Engineer: The target is a translation elongation factor EFTu-like domain-containing protein, possibly just one domain of it: MPEEKIGSVFDYFAKIGVAAVRIEEGTLRVGDTIHIKGHTTDFTQQVTSMQIEKQPVEEAKPGDEVGIKVEDRVRRGDKVYKVIE

The starting design is a 94-residue minibinder: SLEELKARREALDEENSALMDKLTAVNKKIIQNSQRLRRAIRDGSGGAKVEARAVRRRLAVLYRKRAKLVEQIYVVWKALKEVEAAIEEAEAGQ

How does it sit on the target?

Analyst: The structures and outcomes here are all computed, with nothing measured in an experiment. Two binder helices lie against the target's strands and loops, mainly from Thr48 to Pro56. Binder Met20 and Leu23 in helix 1 and Ile73 in helix 2 gather around target Pro56. Along helix 1, Asp13 and Asn16 engage target Lys54, Asp21 pairs with target Lys69, Thr24 hydrogen-bonds to target Ser49, and Asn27 to the backbone of target Thr48. From helix 2, Trp77 and Lys81 reach target Glu53.

Engineer: What does Leu23→Tyr do in the binder's first helix?

Analyst: It ranks better and becomes the reference, the design that subsequent mutations are built on and compared with. Leucine touches only target Pro56. Tyrosine keeps that contact, rests against target Ser49 and hydrogen-bonds to target Glu58, though binder Ile31 leaves target Gly31. A ring tipped with a hydroxyl seems to suit this spot, where a nonpolar proline lies beside polar groups.

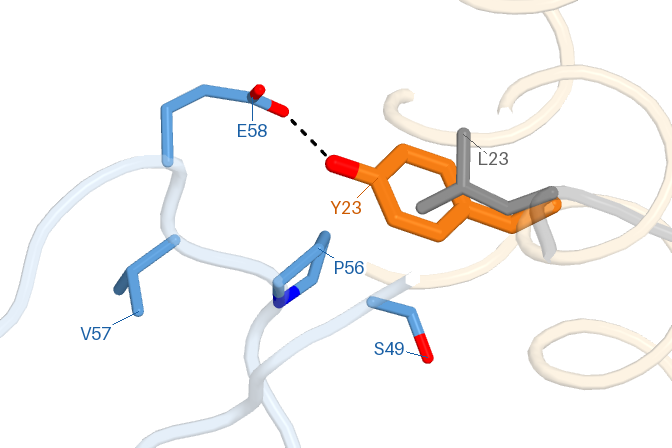
Leu23→Tyr, with the old side chain in gray, the new one in orange, and target Ser49, Pro56, Val57 and Glu58 in blue. Each close-up shows one of several predicted models, with close polar atoms joined by dashes; the description keeps to bonds found in a majority of the models.

Engineer: And Trp77→Gln, in helix 2?

Analyst: This is predicted to stabilize the complex, so the reference now carries both mutations. Tryptophan bonds to the backbone of target Glu53 and covers Lys54 and Gln55, whereas glutamine touches just Lys54. Binder Asp13, Asn16 and Asp21 lose their polar links, but Tyr23 gains a hydrogen bond to the backbone of target Val57, and binder Asn27 and Ile31 meet target Val30 and Gly31, respectively. Removing the bulky ring may let helix 1 settle differently.

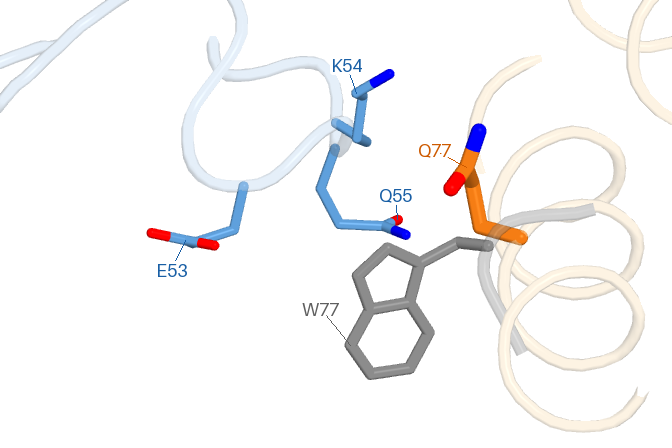
Trp77→Gln beside target Glu53, Lys54 and Gln55.

Engineer: How does Asn27→Gln fare in helix 1?

Analyst: It ranks far worse and is dropped. Asparagine lies against target Val30 and hydrogen-bonds to the backbone of target Thr48. With glutamine, the binder cannot be placed reliably, so its contacts are unknown. The amide is the same but one carbon farther out, which suggests that the backbone bond needs a precise reach.

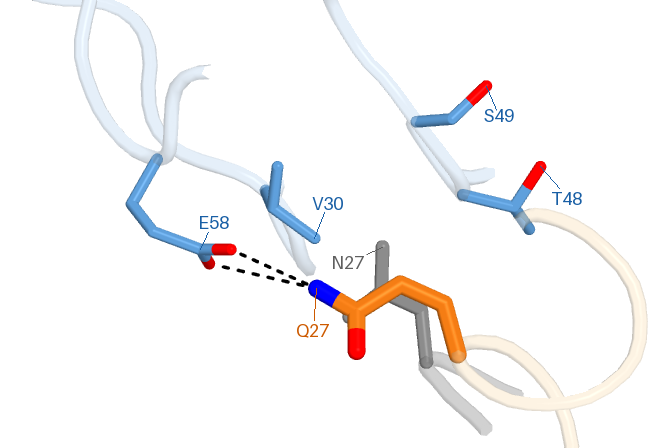
Asn27→Gln with target Val30, Thr48, Ser49 and Glu58.

Engineer: What about its neighbor, Lys28→Ile?

Analyst: The ranking hardly moves, and the reference keeps lysine. Either side chain leans on target Thr48, so the contact probably depends on hydrocarbon surface more than on charge.

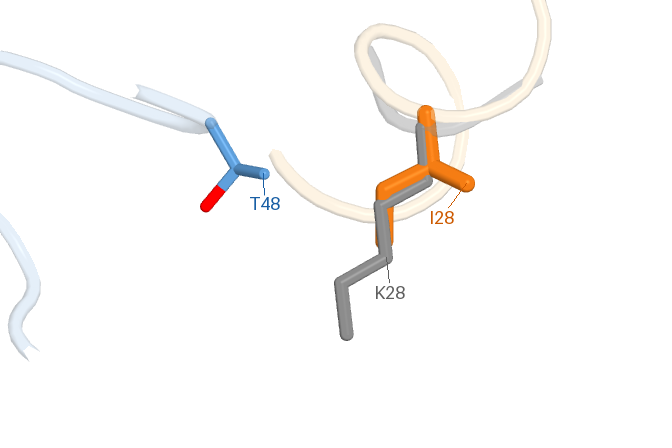
Lys28→Ile next to target Thr48.

Engineer: What happens with Ile73→Leu in helix 2?

Analyst: It is predicted to destabilize the complex greatly, so isoleucine stays. Both isomers touch target Pro56, and the contacts do not explain the drop. Leucine branches farther from the backbone and might fit awkwardly, but that is conjecture.

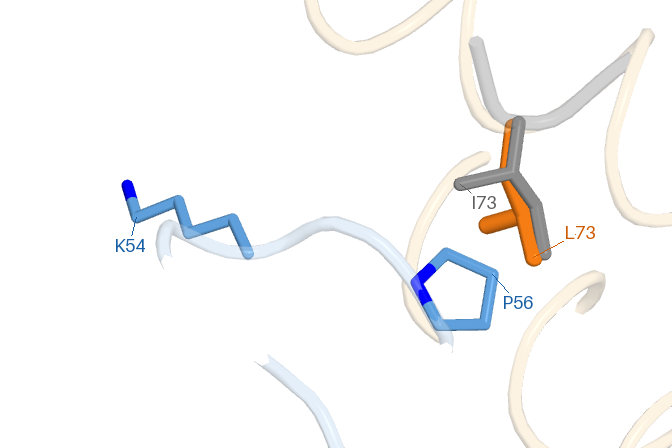
Ile73→Leu near target Lys54 and Pro56.

Engineer: And Arg66→Lys, on the same helix?

Analyst: That candidate ranks worse and is set aside. Arginine lies against target Glu58, while lysine forms a salt bridge with it. Binder Thr24 regains its hydrogen bond to target Ser49, but binder Tyr23 loses its bond to the backbone of target Val57. Arginine's broad, flat end may supply something that positive charge alone does not.

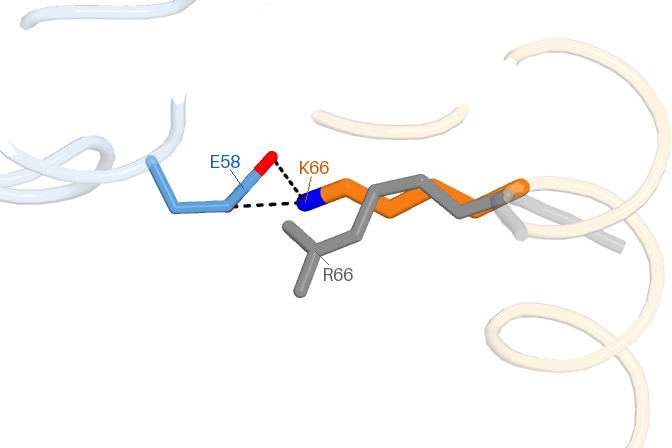
Arg66→Lys beside target Glu58.

Engineer: What comes of Tyr23→Leu, restoring the starting residue?

Analyst: It ranks far worse, and tyrosine remains. Leucine holds on to target Pro56 but gives up the contact with Ser49 and the hydrogen bonds to Val57 and Glu58. A new salt bridge from binder Arg66 to target Glu58 does not compensate. The reversal supports tyrosine's value with binder Gln77 in place too.

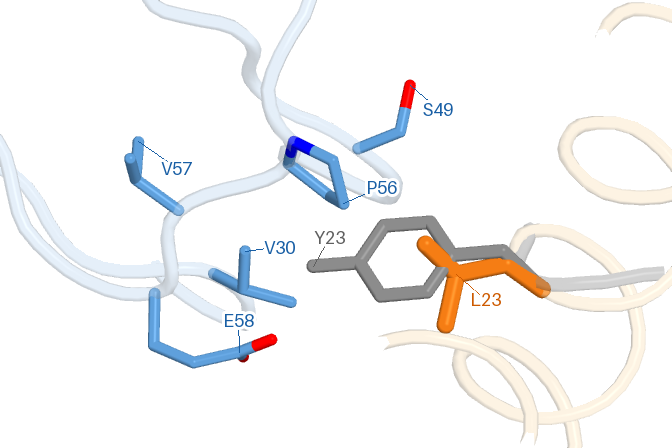
Tyr23→Leu among target Val30, Ser49, Pro56, Val57 and Glu58.

Engineer: One position along, how does Thr24→Ala compare?

Analyst: The prediction is a less stable complex, so threonine is kept. Both residues only graze target Thr48 and Ser49, but with alanine, binder Met20 loses contact with target Gln51. Threonine may help seat this stretch of helix even when its own contact is light.

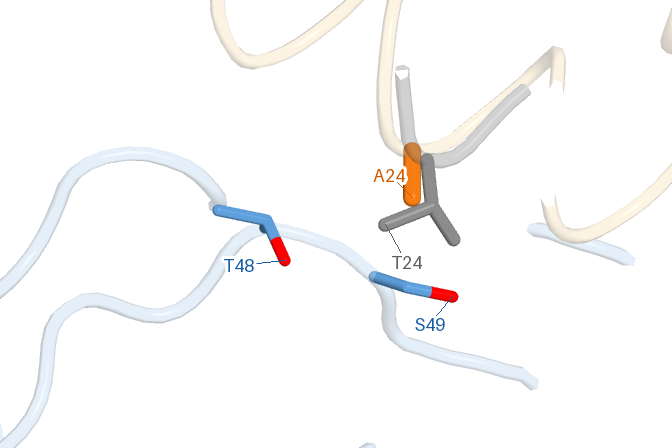
Thr24→Ala near target Thr48 and Ser49.

Engineer: What about Arg66→Met?

Analyst: This candidate ranks far worse and is not carried forward. Where arginine rests on target Glu58, methionine yields no dependable arrangement of the complex. It offers length without charge or a hydrogen-bond donor, plausibly a poor match for an acidic neighbor.

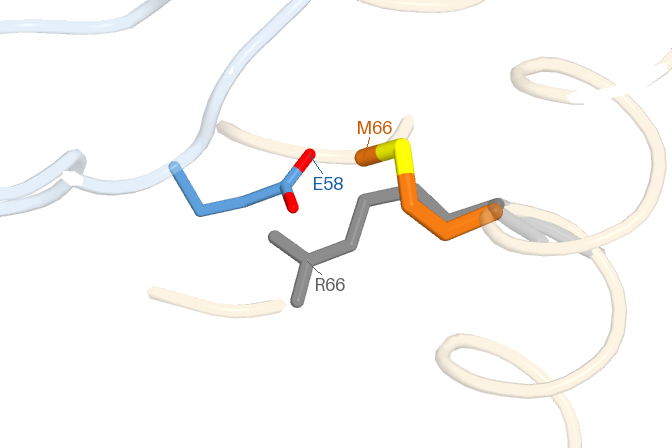
Arg66→Met laid onto the earlier design's pose, with target Glu58.

Engineer: How does Asn16→His do in helix 1?

Analyst: It ranks better, joining Tyr23 and Gln77 in the reference. Asparagine has no lasting target contact at this stage, whereas histidine lies against target Lys54 and hydrogen-bonds to its backbone. Binder Asp13 recovers its salt bridge to that lysine, and binder Thr24 engages target Thr48 and Ser49, although binder Tyr23 loses its bond to target Val57. The ring probably helps by combining a packing surface with a hydrogen-bonding nitrogen.

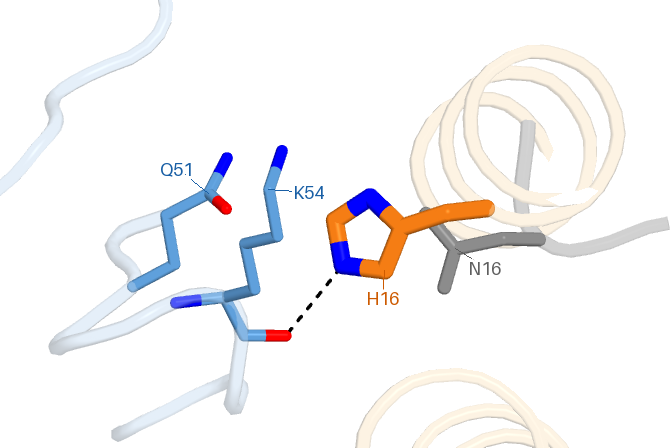
Asn16→His with target Gln51 and Lys54.

Engineer: A helical turn away, what does Asp13→Leu do?

Analyst: Predicted stability is about the same, and aspartate stays. Its salt bridge with target Lys54 gives way to a glancing contact, and binder Leu80 also leaves that lysine, while binder Tyr23 regains its bond to target Val57. The salt bridge may be worth little, as is common near solvent, or the changes may cancel.

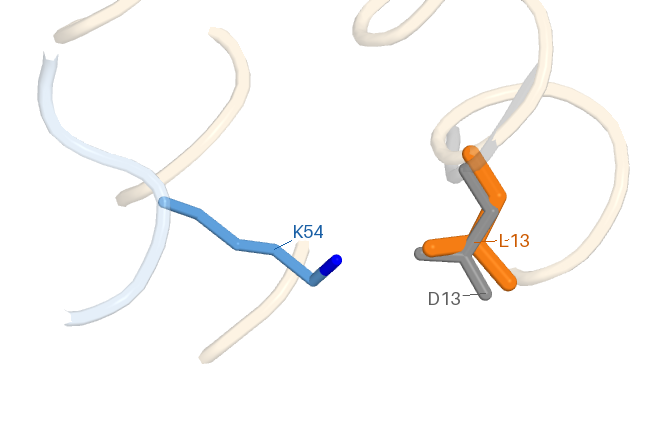
Asp13→Leu beside target Lys54.

Engineer: And Ile73→Ala?

Analyst: It ranks about level with the reference, which is unchanged. Even alanine reaches target Pro56. Binder Tyr23 bonds to the backbone of target Val57, the backbone of binder Val70 bonds to target Gln55, and binder Thr24 slips off target Thr48. Since alanine is tolerated here and leucine fares badly on the preceding reference, misplaced bulk may cost more than missing bulk.

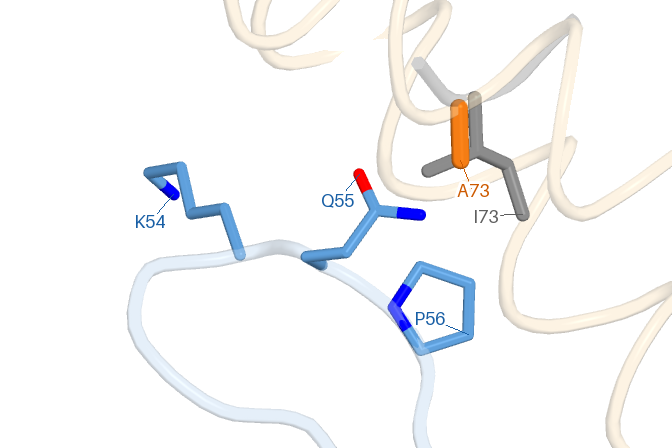
Ile73→Ala with target Lys54, Gln55 and Pro56.

Engineer: What is the effect of Val70→Pro in helix 2?

Analyst: There is no clear change in rank, so valine is retained. Both touch target Pro56, and proline adds a backbone hydrogen bond to target Gln55. Binder Arg66 gains a salt bridge to target Glu58 as binder Asp13 loses its own to target Lys54. Proline usually strains a helix, which could offset any gain.

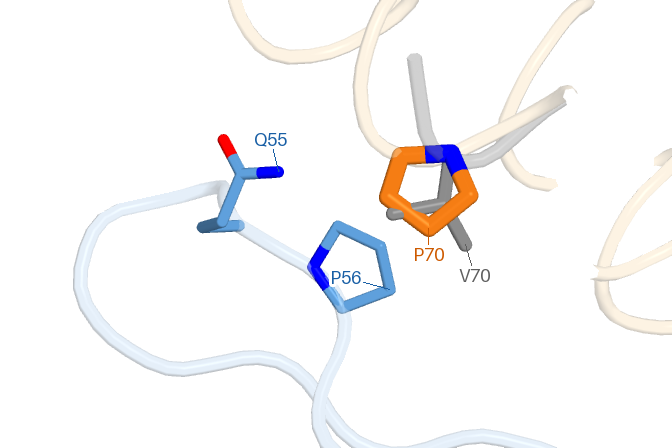
Val70→Pro near target Gln55 and Pro56.

Engineer: How about Asp13→Asn?

Analyst: It comes out roughly even and is not adopted. The neutral amide only brushes target Lys54, losing the salt bridge, while binder Glu10 forms one with target Lys15. Together with the leucine result, this suggests that binder position 13 does not need a charge.

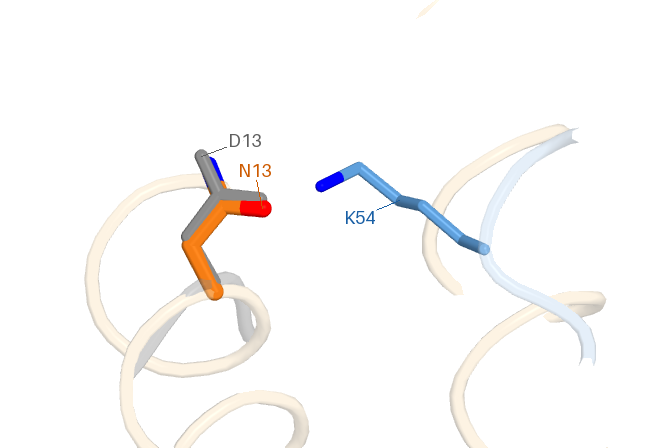
Asp13→Asn next to target Lys54.

Engineer: What does Tyr23→Arg give?

Analyst: A large predicted destabilization, leaving the reference as it is. Tyrosine covers target Ser49 and Pro56 and bonds to Glu58, but the arginine candidate has no trustworthy placement. Although arginine could in principle pair with that glutamate, the results for arginine and leucine suggest that this site prefers a ring and a polar tip together.

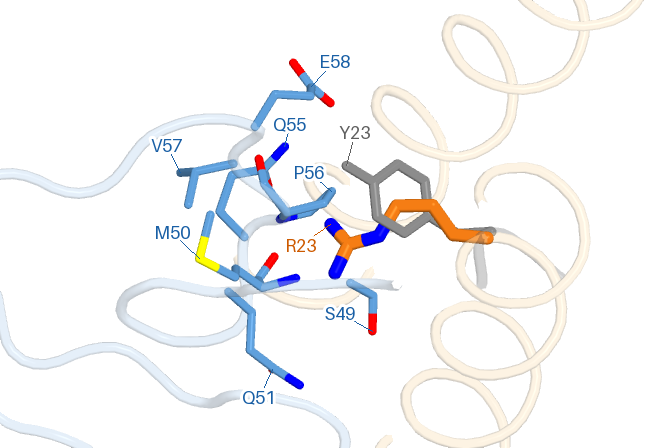
Tyr23→Arg laid onto the earlier design's pose, with target residues including Ser49, Pro56, Val57 and Glu58.

Engineer: And Arg66→Ser?

Analyst: Serine ranks worse, so arginine stays. The short side chain loses target Glu58 and finds no consistent partner. Binder Gln77 picks up packing and a hydrogen bond with target Gln55, but binder Met20 and Asn27 lose their packing against target Pro56 and Val30, respectively. With lysine and methionine also falling short, arginine's combination of reach, shape and charge appears to matter.

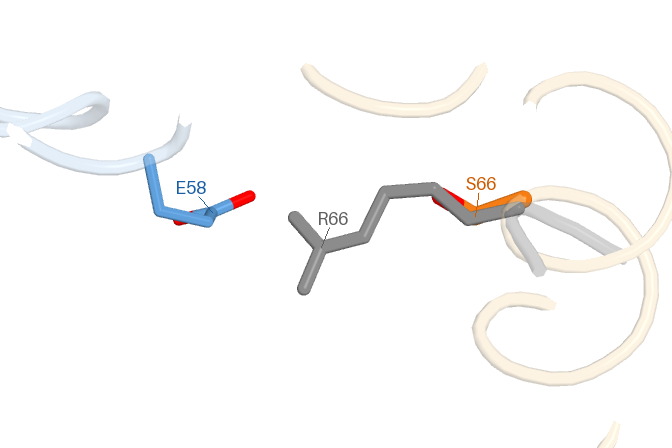
Arg66→Ser beside target Glu58.

Engineer: Which design ranks best overall?

Analyst: The one with Leu23→Tyr + Trp77→Gln + Asn16→His. It ranks far better than the start, and its interface is predicted with confidence. Its sequence is: SLEELKARREALDEEHSALMDKYTAVNKKIIQNSQRLRRAIRDGSGGAKVEARAVRRRLAVLYRKRAKLVEQIYVVQKALKEVEAAIEEAEAGQ

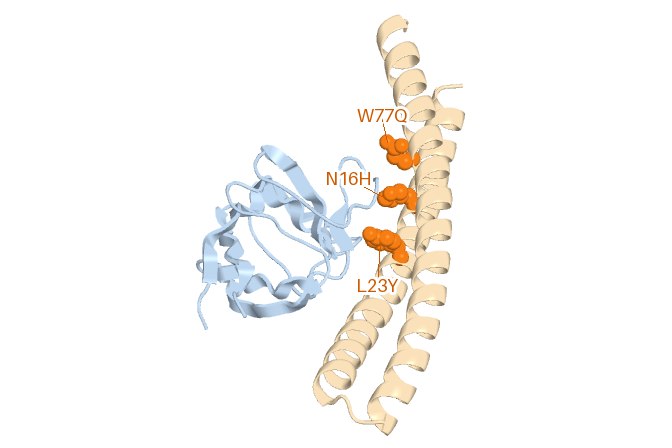
The whole final complex, with the target in pale blue, the binder in pale orange, and binder His16, Tyr23 and Gln77 as orange spheres.

Engineer: So what does this target want from a binder?

Analyst: The predictions favor nonpolar packing around target Pro56, bordered by well-placed polar groups. Binder Met20, Tyr23, Val70 and Ile73 surround that proline, with the tyrosine also bonding to target Glu58 and binder Arg66 lying against the same glutamate. On one side, the short amide of binder Asn27 meets the backbone of target Thr48, with threonine preferred over alanine at binder position 24. On the other, target Lys54 is met by histidine at binder position 16 and by glutamine, in preference to tryptophan, at 77.

Binder positions 13, 28 and 70 tolerate the replacements tried, and 73 accepts alanine. The predictions disfavor leucine or arginine at 23, the longer amide at 27, leucine at 73, and lysine, methionine or serine at 66. Chemically similar swaps can be costly here, and side-chain fit appears to count for more than an added salt bridge.